# Side-chain swaps in a minibinder against MsrB

The target was peptide methionine sulfoxide reductase MsrB.

Target sequence: MILQERKNKLSPQSYHITQEAGTEPPFTGPHLNEKRDGAFACVVCGQELFSSRAKYDSGSGWPSFYEPVIQDAVNVHEDMSHGMVRTEVICASCEAHLGHVFPDGPKPSGLRFCINGHALEFIPEE

Starting minibinder: QSFREAFYEFLRENAGVTDPEELAKRLARWLRRNNGDMSEEEIREFVRRNRRTILALARTARREEERQ

Co-folded model of the target and the binder:
């Protein structure tokens, strides 16, 4: 299935988040309370982005990870939108907007990848 | 001083660094001083995995200062 066809099949929420750089309201999105072992993939292209092993409860209201599965799974960019200076996180494969990264995370990395749940598909480990 | 506060100071102090290899060296030195439980191999792997993201965060810290 080509990328445009996958984009056309996204739910309205996932399309708004990934294609229009939206942010879901805190505490409302999927995966926030997901505790099973598994992988979190880009909802658009299916590339694995984060592991349950790196997921933690940040209290922010969004799924939070201290690192991606590999550095090259995501790209980061300066984001000056909404009167804020933030670092945007996008899928390295398809450029879907995922969320933002902050330096207020836990050891070992000190990083908090704050990711919209509607940008992710959870794939449980067998 | 907390780990979070020390890490934010590192980002601000290195906000002008544009060379990824220079940032990697500074990050390794910072980790030796601020996270003494890490082995040299752990430090190298951490730097390898995170240097691009940390460079981007340092740039964001600079932009934040410029806005104020």
């Amino acid at each position: 299935m080509i990328l445009q066809e996958r984009k056309n099949k996204l739910s309205p929420q996932s399309y708004h988040i990934t294609q229009e750089a939206g942010t879901e309201p805190p505490f409302t999105g999927p995966h926030l309370n997901e505790k099973r072992d598994g992988a979190f993939a880009c909802v658009v292209c299916g590339q694995e982005l984060f592991s349950s092993r790196a997921k933690y409860d940040s209290g922010s209201g969004w799924p939070s990870f201290y690192e991606p599965v590999i550095q090259d799974a995501v790209n980061v960019h300066e984001d000056m939108s909404h009167g804020m200076v933030r670092t945007e996180v996008i899928c390295a494969s398809c450029e879907a907007h995922l969320g933002h990264v902050f330096p207020d995370g836990p050891k070992p990395s000190g990083l908090r990848f704050c990711i919209n749940g509607h940008a992710l598909e959870f794939i449980p480990e067998e | 001083q907390s780990f979070r506060e020390a890490f934010y100071e590192f980002l601000r102090e290195n906000a002008g660094v544009t060379d990824p290899e220079e940032l990697a060296k500074r990050l390794a030195r910072w980790l030796r001083r601020n996270n003494g439980d890490m082995s040299e191999e752990e430090i190298r792997e951490f730097v390898r995995r995170n240097r691009r993201t940390i460079l981007a965060l340092a740039r964001t810290a600079r932009r934040e200062e410029e806005r104020q």

All structures and binding outcomes here were predicted in silico from a model's assessment of the interface, and none was measured.

## Step 1: Leu27 to Tyr

Swapping Leu27 to Tyr, in the binder's second helix, raised predicted affinity over the starting design. The leucine had made no lasting contact with MsrB, whereas the longer tyrosine hydrogen-bonded to the backbone of target Ser109. Binder Phe3 also gained contact with target Pro106, and binder Asn35 and Met38 with target Pro108. A closer fit around this target loop probably explained the gain, and Tyr27 was carried forward.

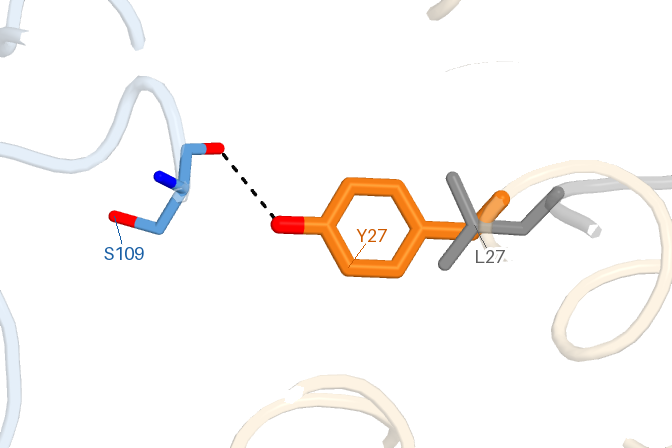
Leu27 to Tyr beside target Ser109, with the old side chain in gray, the new one in orange and the target in blue. Here and below, any dashes link polar atoms that lie close in one sampled model; the discussion ignores those that don't recur across predictions.

## Step 2: Leu57 to Val

Leu57 to Val, in the binder's third helix, left predicted affinity about level with the best design so far. Leucine had rested against target Val101, Phe102 and Pro103. Valine kept Val101 and Pro103 and traded Phe102 for target Leu111, while several contacts shifted elsewhere. This hydrophobic patch seemed to accept a somewhat smaller aliphatic side chain without benefiting from it, and Leu57 stayed.

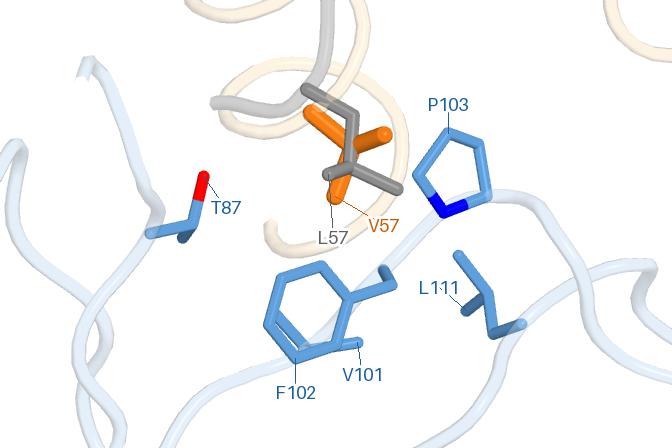
Leu57 to Val among target Thr87, Val101, Phe102, Pro103 and Leu111.

## Step 3: Asn35 to Ala

Changing Asn35 to Ala in a binder loop made little difference to predicted affinity. Asparagine had both touched target Pro108 and hydrogen-bonded to its backbone. Alanine kept the contact but had no amide for the bond, which suggested that this bond contributed little. The swap was not kept.

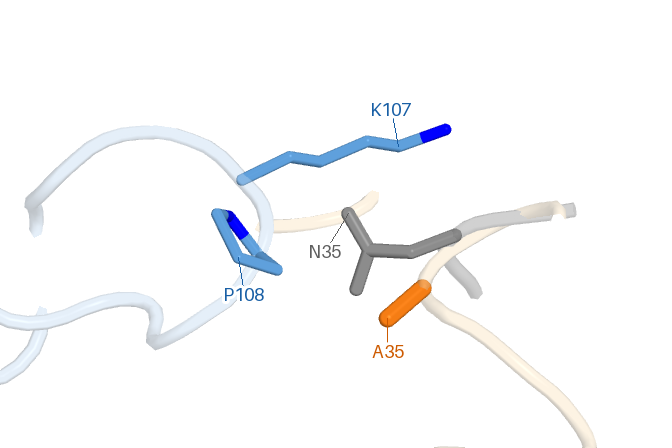
Asn35 to Ala near target Lys107 and Pro108.

## Step 4: Leu57 to Trp

With binder Leu57 changed to Trp, predicted affinity fell sharply. The binder could no longer be placed reliably on MsrB, so there were no trustworthy new contacts to read. The bulky indole may have been too large for the space leucine filled against target Val101, Phe102 and Pro103. Leucine was retained.

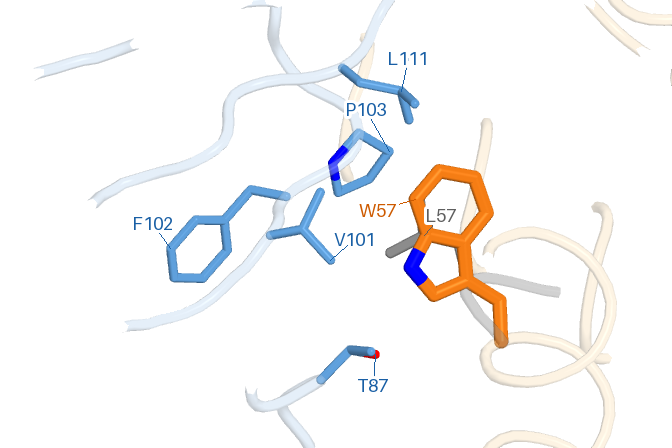
Leu57 to Trp with target Thr87, Val101, Phe102, Pro103 and Leu111.

## Step 5: Arg4 to Met

Arg4 to Met, in the binder's first helix, gave a poorer predicted binder and was dropped. Both side chains lay against target Asp104, so the contacts did not explain the loss. The swap did remove a positive charge beside an acidic residue, but a single substitution could not establish that as the cause.

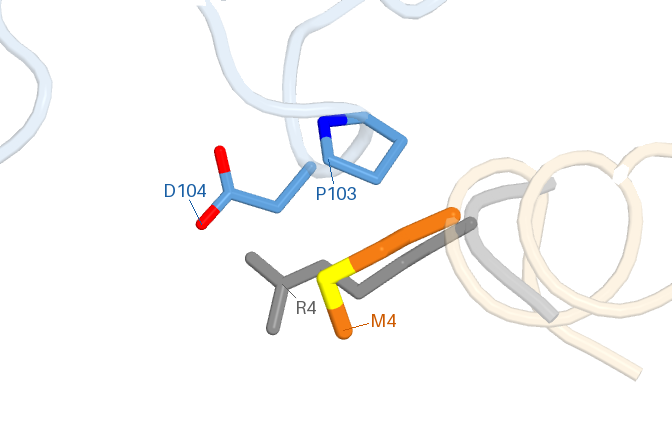
Arg4 to Met beside target Pro103 and Asp104.

## Step 6: Arg67 to Phe

Predicted affinity held steady after swapping Arg67 to Phe at the end of the binder's third helix. Arginine had touched target Val85 and hydrogen-bonded to the backbone of target Gly83. Phenylalanine kept Val85 and replaced the bond with a nonpolar contact to target Met80. The exchange appeared roughly even, and Arg67 remained.

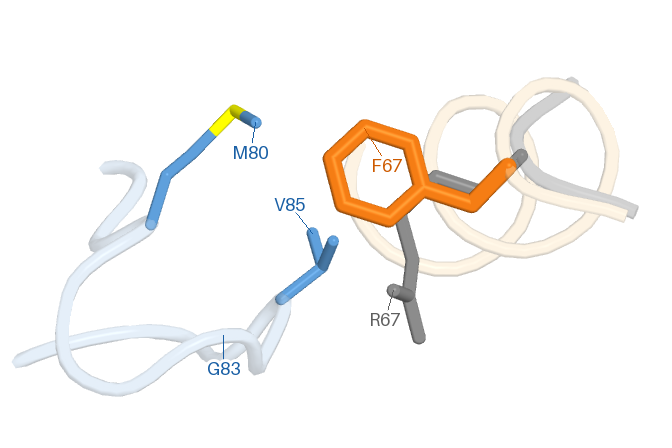
Arg67 to Phe near target Met80, Gly83 and Val85.

## Step 7: Arg63 to Pro

Arg63 to Pro, also in the binder's third helix, lowered predicted affinity. Arginine had formed a salt bridge with target Glu78 and leaned on target Val85, while proline made no persistent contact. Binder Thr60 also lost touch with target Arg86, and binder Arg67 lost its bond to target Gly83. Proline lacks the backbone NH that a helix relies on, so local distortion may have added to the cost of the missing salt bridge. The swap was discarded.

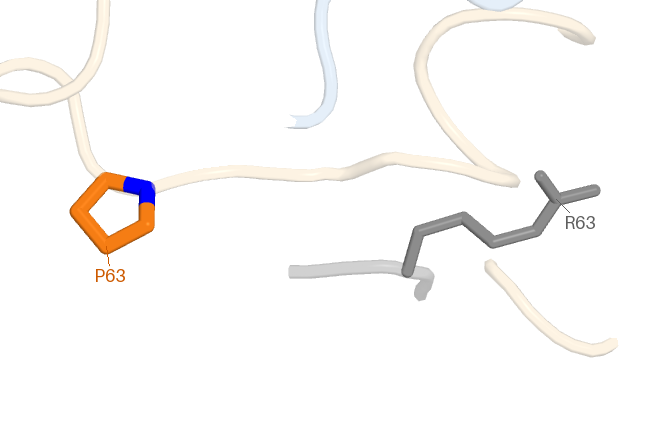
Arg63 to Pro, with the old binder laid onto the new pose and no target residue near enough to draw.

## Step 8: Phe3 to Tyr

Phe3 to Tyr, in the binder's first helix, raised predicted affinity. Phenylalanine had touched target Pro106, Lys107, Pro108 and Gly110. Tyrosine kept Lys107 and Pro108 and added a hydrogen bond to the Pro108 backbone. Binder Tyr27 and Asn35 lost their bonds to the same loop, so the new hydroxyl seemed well enough placed to outweigh those losses. Tyr3 joined Tyr27 in the best design so far.

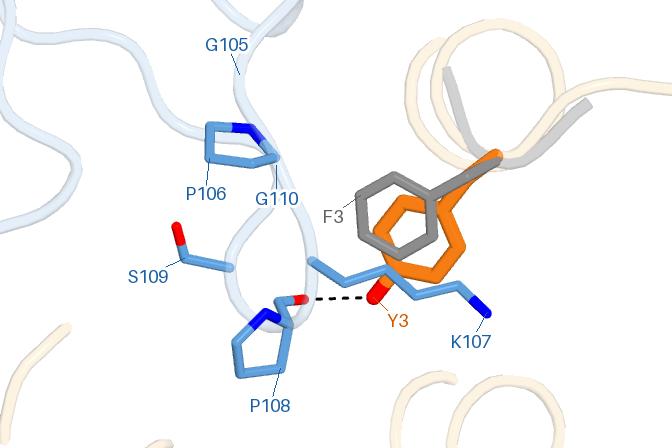
Phe3 to Tyr against the target loop from Gly105 to Gly110.

## Step 9: Thr60 to Met

Swapping Thr60 to Met, in the binder's third helix, produced a much poorer predicted binder. Threonine had sat against target Val85 and Arg86 and hydrogen-bonded to target Thr87. Methionine kept the first two and reached target Glu78, but the bond vanished, as did the contact between binder Ala56 and target Val76. In this version of the binder, a short polar side chain apparently fitted better than a long nonpolar one. Thr60 stayed.

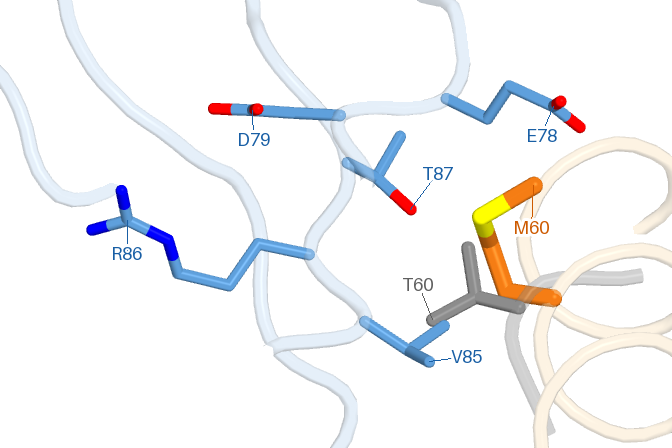
Thr60 to Met with target Glu78, Asp79, Val85, Arg86 and Thr87.

## Step 10: Asn35 to Met

Predicted affinity was far lower with Asn35 changed to Met in the binder loop. By now the asparagine only grazed target Lys107 and Pro108, and methionine settled against both. However, binder Tyr3 no longer nestled against Pro108, and the backbones of binder Arg51 and Arg52 lost hydrogen bonds to target Gln71. The added local contact may have displaced more useful ones, and the swap was rejected.

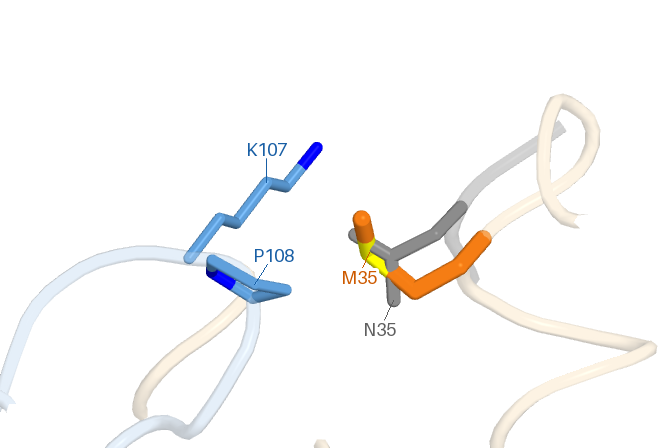
Asn35 to Met beside target Lys107 and Pro108.

## Step 11: Phe46 to Val

Phe46 to Val, in the binder's third helix, gave a better predicted binder. Both residues touched target Pro108 and Ser109, and the gains appeared elsewhere. Binder Tyr27 recovered its hydrogen bond to the Ser109 backbone, while binder Arg49 and Arg52 bonded to the backbones of target Val69 and Val74, respectively. The smaller side chain plausibly let its neighbours settle closer. Val46 was carried forward with Tyr3 and Tyr27.

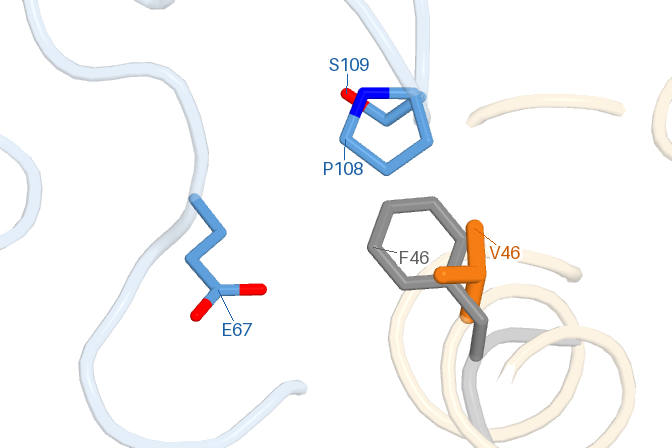
Phe46 to Val near target Glu67, Pro108 and Ser109.

## Step 12: Tyr3 to Ile

Predicted affinity fell when binder Tyr3 was swapped to Ile. Isoleucine still touched target Lys107, but lost both the contact and the hydrogen bond with target Pro108. Binder Val46 also drew away from Pro108, and binder Arg49 lost its bond to target Val69. Binder Asn35 gained contact with Pro108, which apparently could not replace the tyrosine's reach and hydroxyl. Tyr3 was kept.

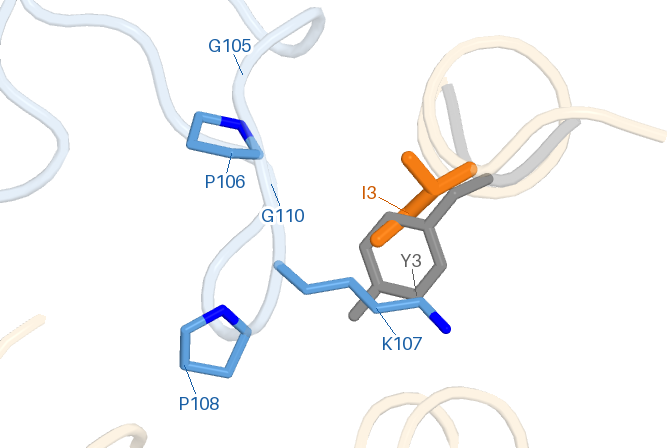
Tyr3 to Ile with target Gly105, Pro106, Lys107, Pro108 and Gly110.

## Step 13: Tyr8 to Arg

Tyr8 to Arg, in the binder's first helix, left predicted affinity essentially unchanged. Either side chain lay against target Pro103, perhaps because the aliphatic stem of arginine could stand in for the ring. With nothing gained, Tyr8 remained.

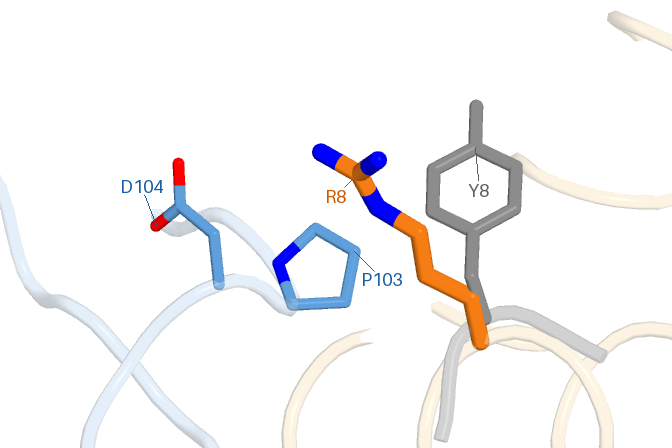
Tyr8 to Arg beside target Pro103 and Asp104.

## Step 14: Leu57 to Tyr

Changing binder Leu57 to Tyr made predicted affinity fall steeply. Leucine had touched target Val101 and Pro103. Tyrosine added target Thr87 and Phe102 and hydrogen-bonded to the backbones of Val101 and Phe102. Yet along the same helix, binder Arg49, Arg52 and Ala56 lost interactions with target Val69, Gln71 and Val76, respectively. As with tryptophan, the ring was probably too bulky for the helix to sit well, whatever it gained locally. Leu57 stayed.

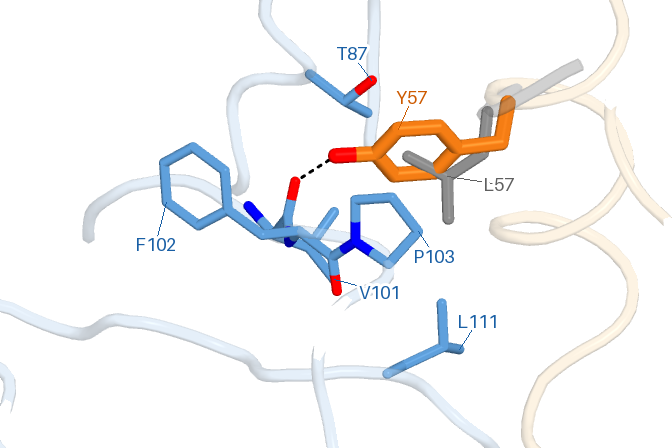
Leu57 to Tyr among target Thr87, Val101, Phe102, Pro103 and Leu111.

## Step 15: Thr60 to Met, with Val46 present

Binder Thr60 to Met came up again, and this time predicted affinity was about the same as for the best design so far. Methionine touched only target Val85, giving up target Arg86 and the bond to target Thr87, and binder Ala56, Leu57 and Arg67 also lost contacts. These changes did not explain the milder result. The sequence differed from that in step 9 only by Val46, suggesting that the cost of a swap depended on the rest of the binder. Threonine was retained.

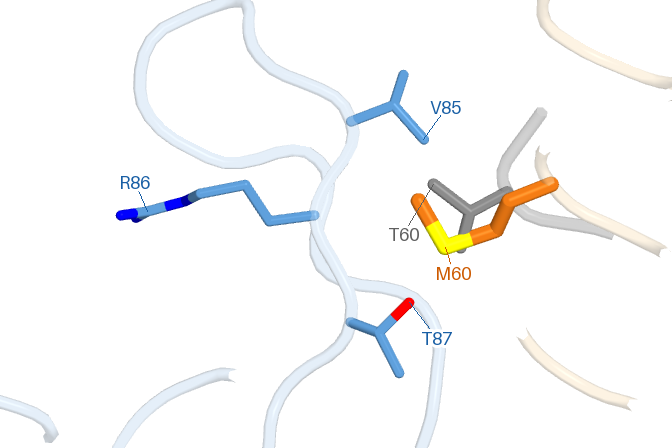
Thr60 to Met with target Val85, Arg86 and Thr87.

## Step 16: Ala61 to Val

Predicted affinity hardly moved with Ala61 to Val in the binder's third helix. Neither residue engaged MsrB consistently. Binder Glu64 gained a hydrogen bond to the backbone of target Val85, while binder Ala56 and Arg67 lost contact with target Val76 and Val85, respectively. These indirect changes may have cancelled out, and the swap was not adopted.

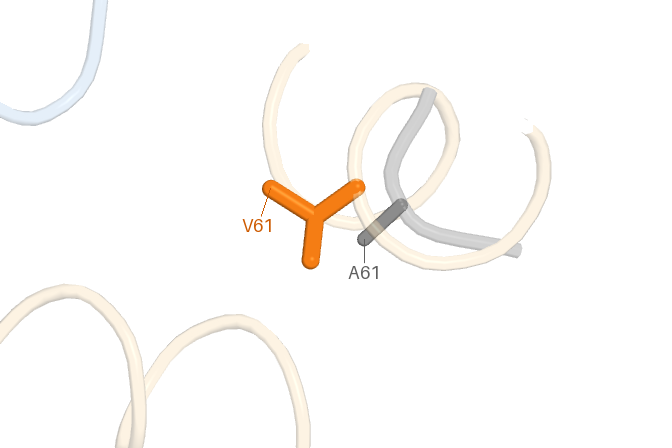
Ala61 to Val, with no target residue close enough to show.

## Step 17: Arg4 to Pro

Swapping binder Arg4 to Pro gave a comparable predicted binder and was not kept. Proline touched target Asp104, as arginine and methionine had. Because it also removed the positive charge, charge alone could not account for the loss with methionine. Proline is often tolerated in the first turn of a helix, which may explain why it fared better here than at binder position 63.

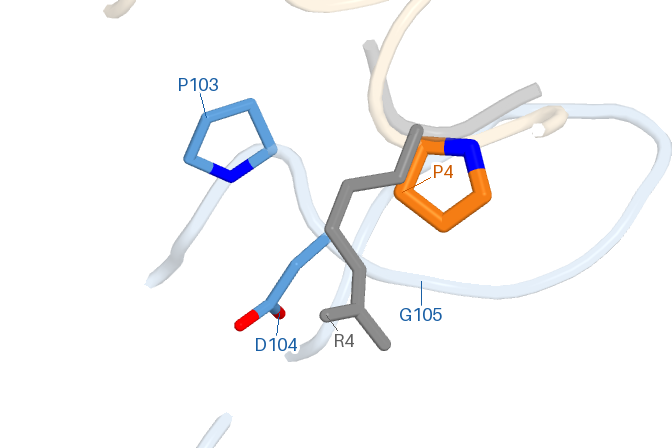
Arg4 to Pro near target Pro103, Asp104 and Gly105.

## Step 18: Tyr3 to Trp

Predicted affinity was lower after changing binder Tyr3 to Trp. The larger ring kept target Lys107 and Pro108 and spread onto target Pro106 and Gly110, but made no hydrogen bond to the Pro108 backbone. This resembled the original phenylalanine and again suggested that the bond was worth more than broader coverage. Tyrosine stayed.

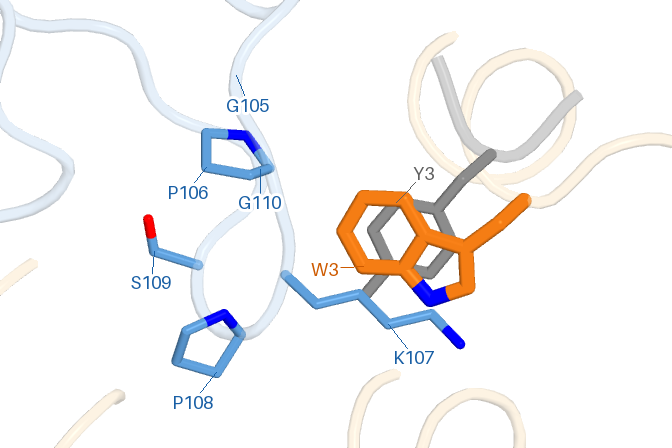
Tyr3 to Trp against the target loop from Gly105 to Gly110.

## Step 19: Tyr3 to Met

Binder Tyr3 to Met yielded a poorer predicted binder and was set aside. Like isoleucine, methionine held on to target Lys107 alone, and binder Arg49 lost its bond to target Val69. A flexible nonpolar chain seemed no substitute for a ring that both touched and hydrogen-bonded to target Pro108.

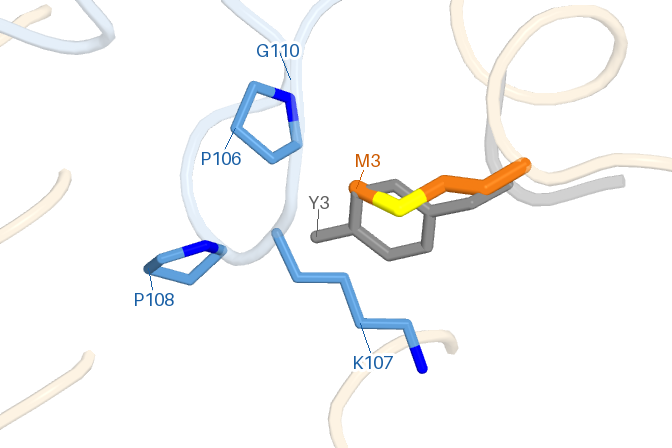
Tyr3 to Met with target Pro106, Lys107, Pro108 and Gly110.

## The resulting design

The best design overall came from step 11 and combined Phe3 to Tyr, Leu27 to Tyr and Phe46 to Val. Its predicted affinity was far higher than that of the starting design, and its interface was modelled with confidence.

Final sequence: QSYREAFYEFLRENAGVTDPEELAKRYARWLRRNNGDMSEEEIREVVRRNRRTILALARTARREEERQ

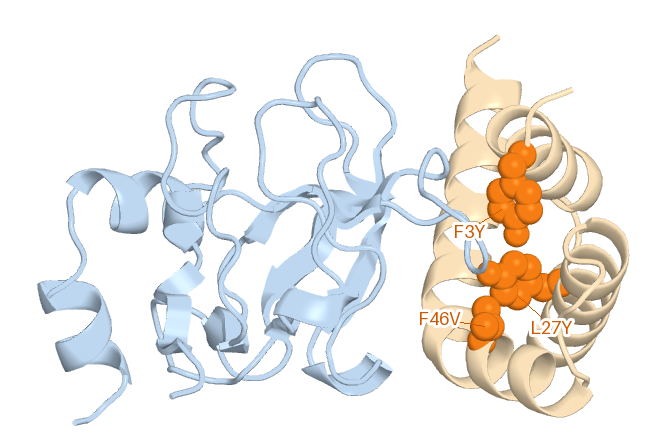
The whole final complex, with MsrB in pale blue, the binder in pale orange and the changed side chains Tyr3, Tyr27 and Val46 as orange spheres.

## What MsrB wants from a binder

At the target loop around Pro108 and Ser109, the predictions favored tyrosines at binder positions 3 and 27, each hydrogen-bonded to the target backbone. Phe, Trp, Ile and Met all fell short of Tyr at position 3. Extra bulk nearby was disfavored: Val did better than Phe at binder position 46, and position 35 accepted Asn or Ala but not Met.

Against target Val101 and Pro103, the predictions favored a modest aliphatic residue at binder position 57, either Leu or Val, and strongly disfavored Tyr and Trp. Binder Phe7, Leu11 and Thr53 also covered this patch, and binder Arg52 formed a salt bridge with target Asp72, but these positions were never varied.

Farther along the binder's third helix, Thr60, bonded to target Thr87, was a safer choice than Met, whose cost varied with context. Binder Arg63, paired with target Glu78, was preferred to proline. Binder positions 8, 61 and 67 each tolerated the one alternative tried, while position 4 accepted Pro but not Met. Overall, the predictions favored side chains that reached the target backbone while leaving the third helix well seated, and added contact alone was no guarantee of higher predicted affinity.